# Shaping a nanobody against an Archaeoglobales UspA protein

Our target is a UspA domain-containing protein from Archaeoglobales. The site we are looking at is built mostly from helices and loops, and it mixes aromatic and aliphatic side chains with charges of both signs.

Here is the target: MKVLVPLDFSKEAEKALEFAKKHGWSVIVLHVLEESMLEKVYPWFSKPGMDFKKFVEERLREVEKELEKYDAEKRIVKTGKCWKAIIETAEEEGVDMIVMTERGSGAVEMQEFVLGSCAEKVARHAKKPVLIVR

And here is the starting nanobody: QVQLQESGGGLVQAGGSLRLSCAASGTTFNIVAMGWYRQAPGKEREFVAAIGKDGDTNYADSVKGRFTISRDNAKNTVYLQMNSLKPEDTAVYYCAVLRENPRTLNFYQYWGQGTQVTVSS

Every complex we discuss is a computed model, and every outcome is a prediction drawn from such models, with nothing measured. Residues are numbered sequentially along each chain, without an antibody numbering scheme. Mutations are always in the binder, and we compare each mutant with the baseline, the best design up to that point.

## 1. Leu98Tyr+Phe107Gly

We begin with Leu98Tyr+Phe107Gly, which ranks lower than the starting design. In the baseline, both CDR3 residues rest against target Val41 and Phe45, with Leu98 also reaching target Trp44 and Phe107 reaching target Arg59. The mutant cannot be placed reliably. Tyrosine may crowd this hydrophobic patch while glycine leaves it uncovered, but we cannot separate the two effects.

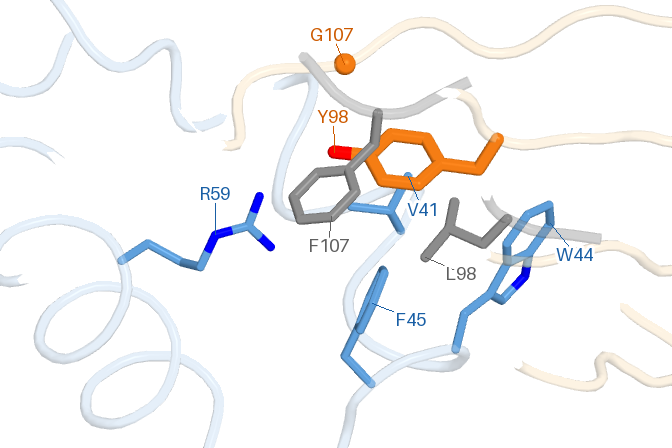
Leu98Tyr+Phe107Gly, with old side chains in gray, new ones in orange, and target Val41, Trp44, Phe45 and Arg59 in blue. The close-ups each come from a single predicted structure, whose polar contacts are dashed; a bond that most other predictions lack is treated as absent in the text.

## 2. Leu98Thr+Glu100Gly

Leu98Thr+Glu100Gly also ranks lower, so we keep the starting design. Threonine offers less nonpolar surface than leucine to target Val41, Trp44 and Phe45, and glycine removes the CDR3 carboxylate that pairs with target Arg59. Either loss could matter, though the model gives no trustworthy picture of the new contacts.

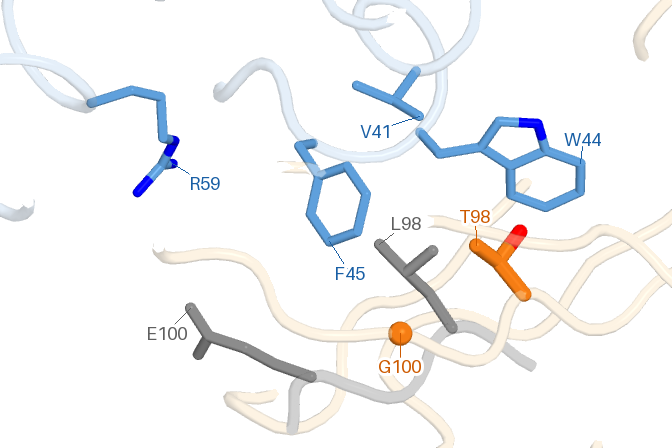
Leu98Thr+Glu100Gly beside target Val41, Trp44, Phe45 and Arg59.

## 3. Phe29Ser+Asn106Tyr+Gln109Glu

Phe29Ser+Asn106Tyr+Gln109Glu ranks higher, and all three mutations enter the baseline. In CDR3, Asn106 only grazes target Met37 and Arg59, whereas tyrosine settles against Met37. Binder Glu109 keeps glutamine's packing on target Lys40, adding a salt bridge to it and a hydrogen bond to target Trp44. Position 29, in CDR1, makes no lasting contact either way.

Meanwhile, binder Tyr37 loses its hydrogen bond to target Trp44, and binder Leu105 leaves target Phe9. The CDR3 gains plausibly outweigh these losses, but this mutant cannot assign individual credit.

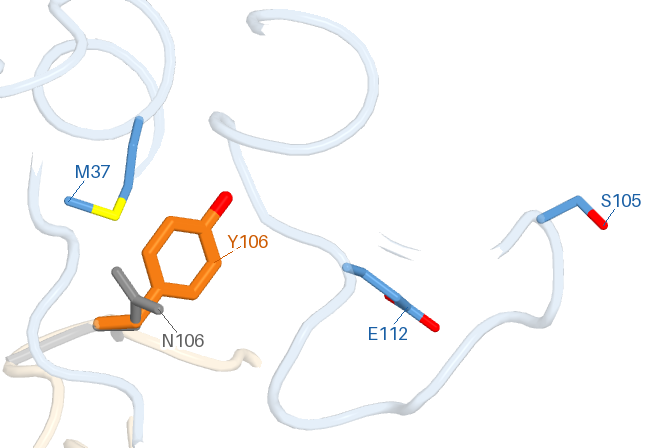
Asn106Tyr with target Met37, Ser105 and Glu112.

## 4. Ala33Thr

On its own, Ala33Thr lowers the ranking and is left behind. This CDR1 alanine lies against target Trp44, as do several other binder residues. The mutant's placement is uncertain, but I would infer that there is little room beside the indole ring for a larger, branched side chain.

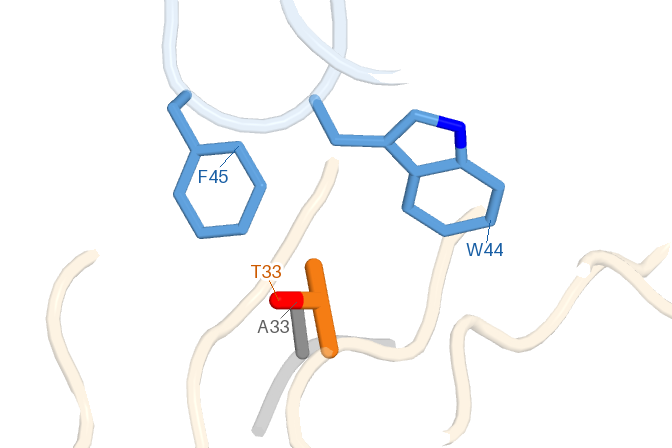
Ala33Thr next to target Trp44 and Phe45.

## 5. Leu98Glu+Tyr108Asn

With Leu98Glu+Tyr108Asn, the design ranks far lower. Glutamate puts a charge where leucine meets target Val41, Trp44 and Phe45, and burying an unpaired charge is generally costly. Further along CDR3, asparagine replaces a tyrosine that leans on target Met110 and hydrogen-bonds to its backbone. No dependable arrangement emerges, so both remain suspects, and the baseline stands.

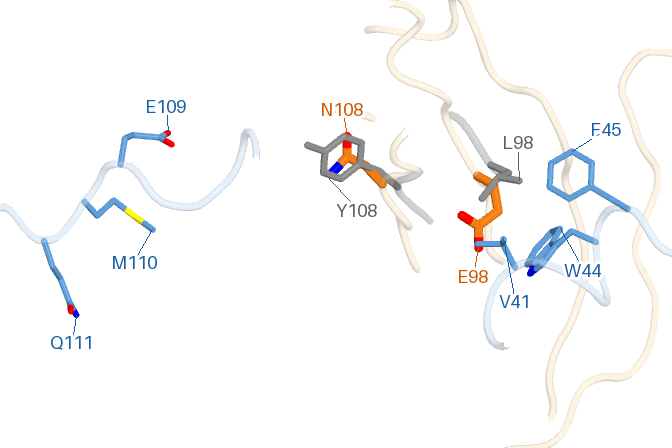
Leu98Glu+Tyr108Asn among target Val41, Trp44, Phe45, Glu109, Met110 and Gln111.

## 6. Leu105Asn

Leu105Asn ranks lower, so leucine stays. In the baseline, this CDR3 side chain touches target Val63 while its backbone hydrogen-bonds to target Arg59. We cannot read the mutant's contacts with confidence. Asparagine is roughly similar in size and has the same backbone, which suggests that the missing ingredient is hydrophobic character.

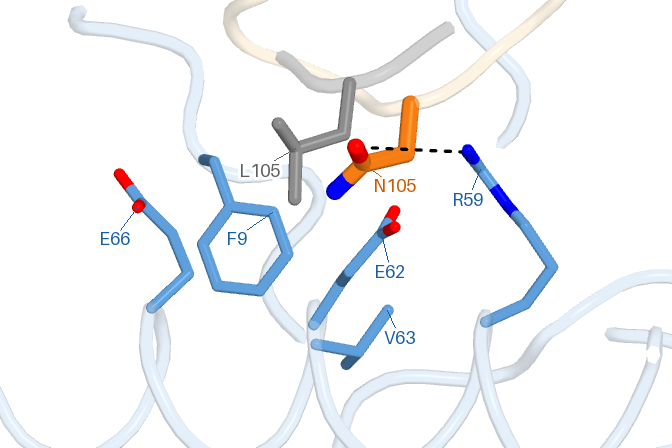
Leu105Asn with target Phe9, Arg59, Glu62, Val63 and Glu66.

## 7. Asp56Ser+Tyr106Phe+Phe107Met

Next comes Asp56Ser+Tyr106Phe+Phe107Met, ranking far lower than the baseline. Serine cannot reproduce the CDR2 salt bridge to target Lys47, and the ring resting on target Met37 loses its hydroxyl. Flexible methionine replaces a phenylalanine that spans target Met37, Val41, Phe45 and Arg59. With three changes and no reliable geometry, we cannot say which costs most, and we keep none.

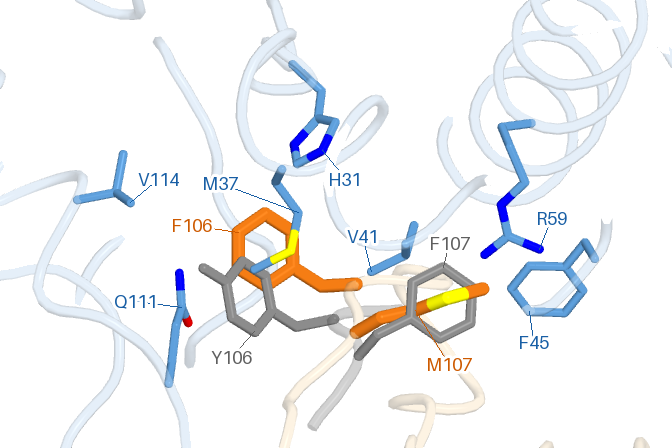
Tyr106Phe+Phe107Met near target Met37, Val41, Phe45 and Arg59.

## 8. Ala33Leu+Gly35Asp+Tyr108Val

Ala33Leu+Gly35Asp+Tyr108Val ranks lower and is set aside. In CDR1, Leu33 still meets target Trp44, while position 35 goes from brushing that tryptophan to brushing target Lys40. Val108 loses tyrosine's contacts with target Met110 and only skims target Gln111.

The whole binder shifts. Its Val32, Asn58 and Leu98 gain packing on target Phe45, Trp44 and Met37, respectively. But framework Tyr37 and Phe47 come away from target Trp44 and Pro43, and the salt bridge to target Lys47 breaks. Extra bulk in CDR1 may drive this rearrangement.

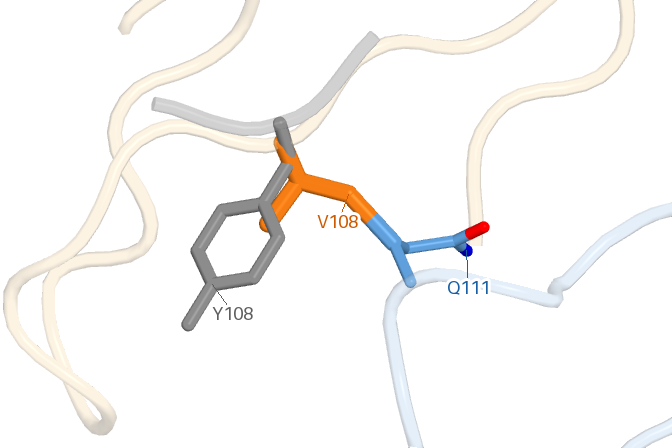
Tyr108Val near target Gln111, with the old binder laid onto the new pose.

## 9. Asp56Tyr+Tyr106Trp

Asp56Tyr+Tyr106Trp ranks about level with the baseline, which we retain. Tyr56 trades the salt bridge with target Lys47 for packing against that lysine and target Pro48. Trp106 keeps the contact with target Met37 and extends to target Glu34. Both positions may tolerate large aromatics, or a gain at one may cancel a loss at the other.

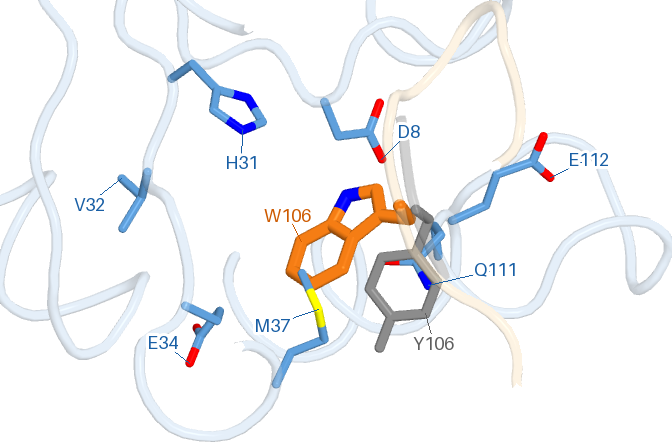
Tyr106Trp with target His31, Val32, Glu34 and Met37 among its neighbors.

## 10. Asn58Phe+Arg103Gly

The ranking falls with Asn58Phe+Arg103Gly, so neither is kept. In CDR2, Asn58 hydrogen-bonds to the backbone of target Pro43 and Ser46 and nestles against the serine. A phenylalanine side chain cannot supply those bonds. Arg103 only brushes target Phe9 and Glu66, although glycine could loosen CDR3. The mutant's position is unresolved, leaving both explanations open.

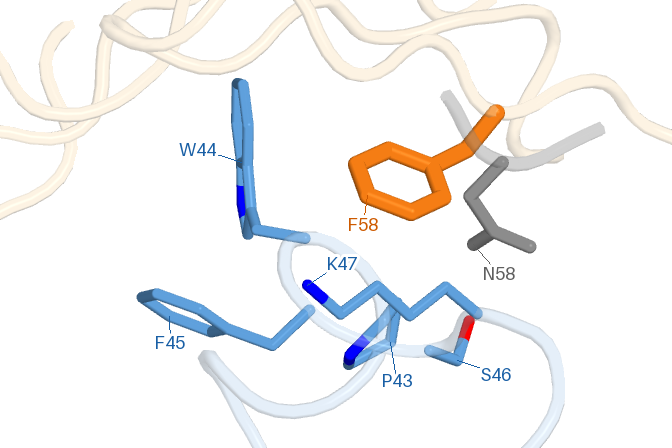
Asn58Phe alongside target Pro43, Trp44, Phe45, Ser46 and Lys47.

## 11. Arg103Phe

Arg103Phe alone ranks lower, and arginine remains. Its glancing contacts with target Phe9 and Glu66 give way to similarly faint ones with target Asp8, Phe9 and Ser10. These contacts do not explain the result, but they show that a lightly engaged residue can still matter.

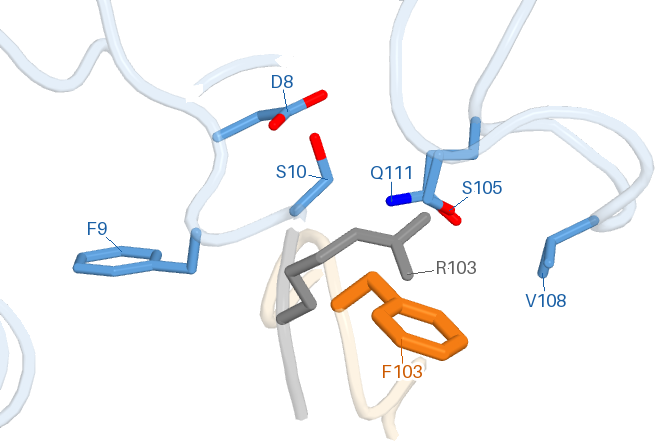
Arg103Phe near target Asp8, Phe9 and Ser10, with the old binder laid onto the new pose.

## 12. Glu100Phe

Glu100Phe sends the design far lower in the ranking, and the baseline holds. Glu100 forms a salt bridge with target Arg59 while sitting near the like charge of target Glu62. Phenylalanine would remove that repulsion, but it can form a salt bridge with neither neighbor. Although the mutant has no convincing placement, this charged patch appears to suit a nonpolar ring poorly.

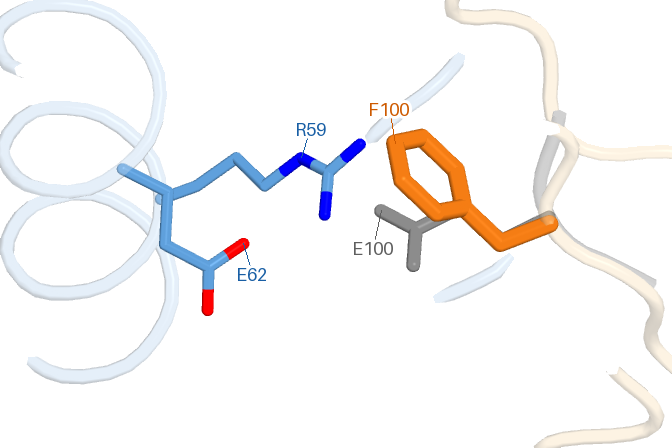
Glu100Phe beside target Arg59 and Glu62, with the mutant laid onto the earlier design's pose.

## 13. Tyr108Phe

Tyr108Phe ranks higher and becomes our baseline. Tyrosine's packing and backbone hydrogen bond with target Met110 give way to packing on the target's Glu109, and binder Phe47 loses contact with target Pro43. The contacts offer no obvious reason for the gain. Perhaps the hydroxyl's bond does not repay the cost of shedding water, and the ring settles more comfortably without it.

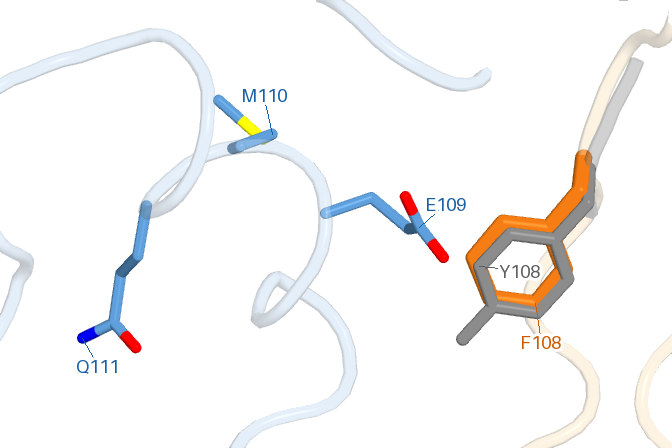
Tyr108Phe with target Glu109, Met110 and Gln111.

## 14. Tyr106Asn

Tyr106Asn, which restores the starting residue, ranks far lower. Asparagine touches and hydrogen-bonds to target Gln111, but the ring's packing on target Met37 is gone. This isolates one mutation from the third mutant: in the present baseline, tyrosine matters greatly, probably because a small amide cannot replace its broad surface. We keep it.

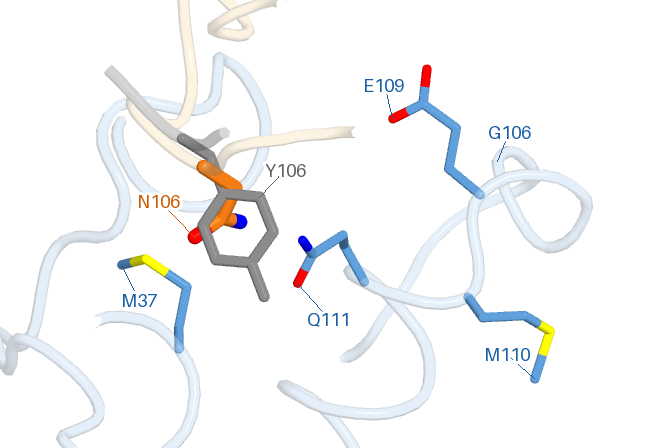
Tyr106Asn among target Met37, Gly106, Glu109, Met110 and Gln111.

## 15. Met34Arg+Tyr106Gly

Met34Arg+Tyr106Gly likewise ranks far lower and is dropped. Position 34, in CDR1, hardly reaches target Trp44 with either side chain, while Gly106 has no stable target contact. Binder Tyr37, Phe47 and Thr104 gain contacts with target Trp44, Pro43 and Phe9, respectively, and binder Asn58 loses its hydrogen bond to target Ser46. Losing the ring at 106 fits the previous result, though arginine could also disturb the nanobody's core.

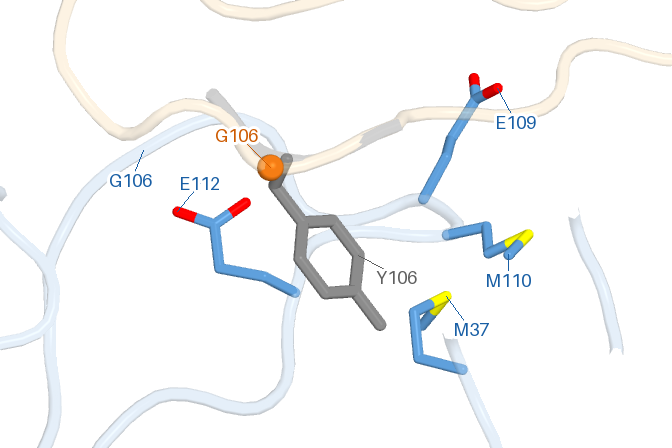
Tyr106Gly with target Met37, Gly106, Glu109, Met110 and Glu112.

## 16. Gly52Thr+Glu100Lys

Gly52Thr+Glu100Lys ranks higher, and we carry both forward. In CDR2, threonine reaches target Phe45, where glycine makes no consistent contact. Lys100 swaps electrostatic partners, pairing with target Glu62 while lying near the like charge of target Arg59. Binder Glu109 gains packing on target Trp44, and binder Leu105 loses its backbone hydrogen bond to target Arg59. Either charge can apparently find a partner here, but we cannot tell which mutation supplies the gain.

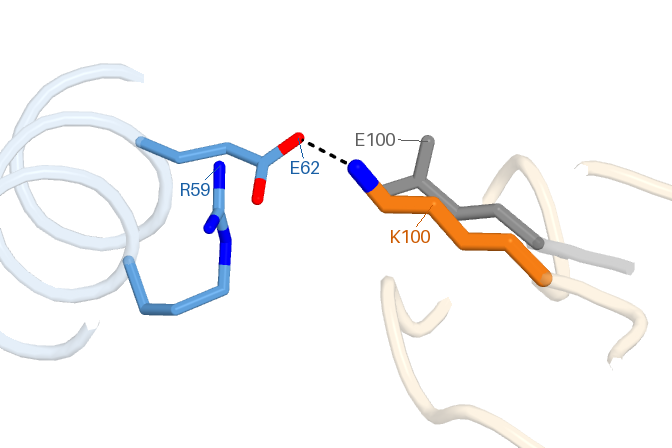
Glu100Lys with target Arg59 and Glu62.

## The resulting design and what the target wants

The best design overall carries Phe29Ser+Gly52Thr+Glu100Lys+Asn106Tyr+Tyr108Phe+Gln109Glu. It ranks far higher than the start, and its interface is predicted with moderate confidence.

Here is its sequence: QVQLQESGGGLVQAGGSLRLSCAASGTTSNIVAMGWYRQAPGKEREFVAAITKDGDTNYADSVKGRFTISRDNAKNTVYLQMNSLKPEDTAVYYCAVLRKNPRTLYFFEYWGQGTQVTVSS

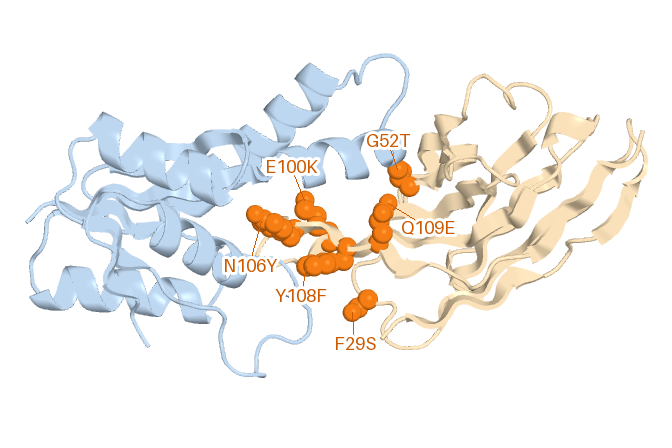
The whole final complex, with the target in pale blue, the binder in pale orange, and side chains that differ from the start as orange spheres.

So what do the predictions favor? First, a close fit around target Val41, Trp44 and Phe45. Binder Ala33, Tyr37, Ala50, Ala96 and Leu98 surround the tryptophan, while Phe107 and Thr52 extend the coverage. Position 33 seems best kept small, and binder Leu105 supplies a useful nonpolar contact at target Val63.

Second, they favor aromatics in CDR3. Phenylalanine is preferred to tyrosine at 108 and ends up against target Met110. Tyr106 is strongly preferred to asparagine, although its modeled role varies: it rests on target Met37 in earlier complexes and hydrogen-bonds to the backbone of target Val32 in the final one.

Third, they favor polar partners around that center. Binder Glu109 lies against target Lys40 and hydrogen-bonds to target Trp44, binder Asn58 bonds to the backbone of target Pro43, and binder Asp56 pairs with target Lys47, though tyrosine may serve there too. Position 100 suits a charged side chain that can reach target Arg59 or Glu62.

The predictions argue against phenylalanine at binder positions 100 and 103, threonine at 33, and asparagine at 105 or 106. More tentatively, since those mutations come only in combinations, they also advise against replacing Leu98, Phe107 or Asn58, or giving up the ring at 108.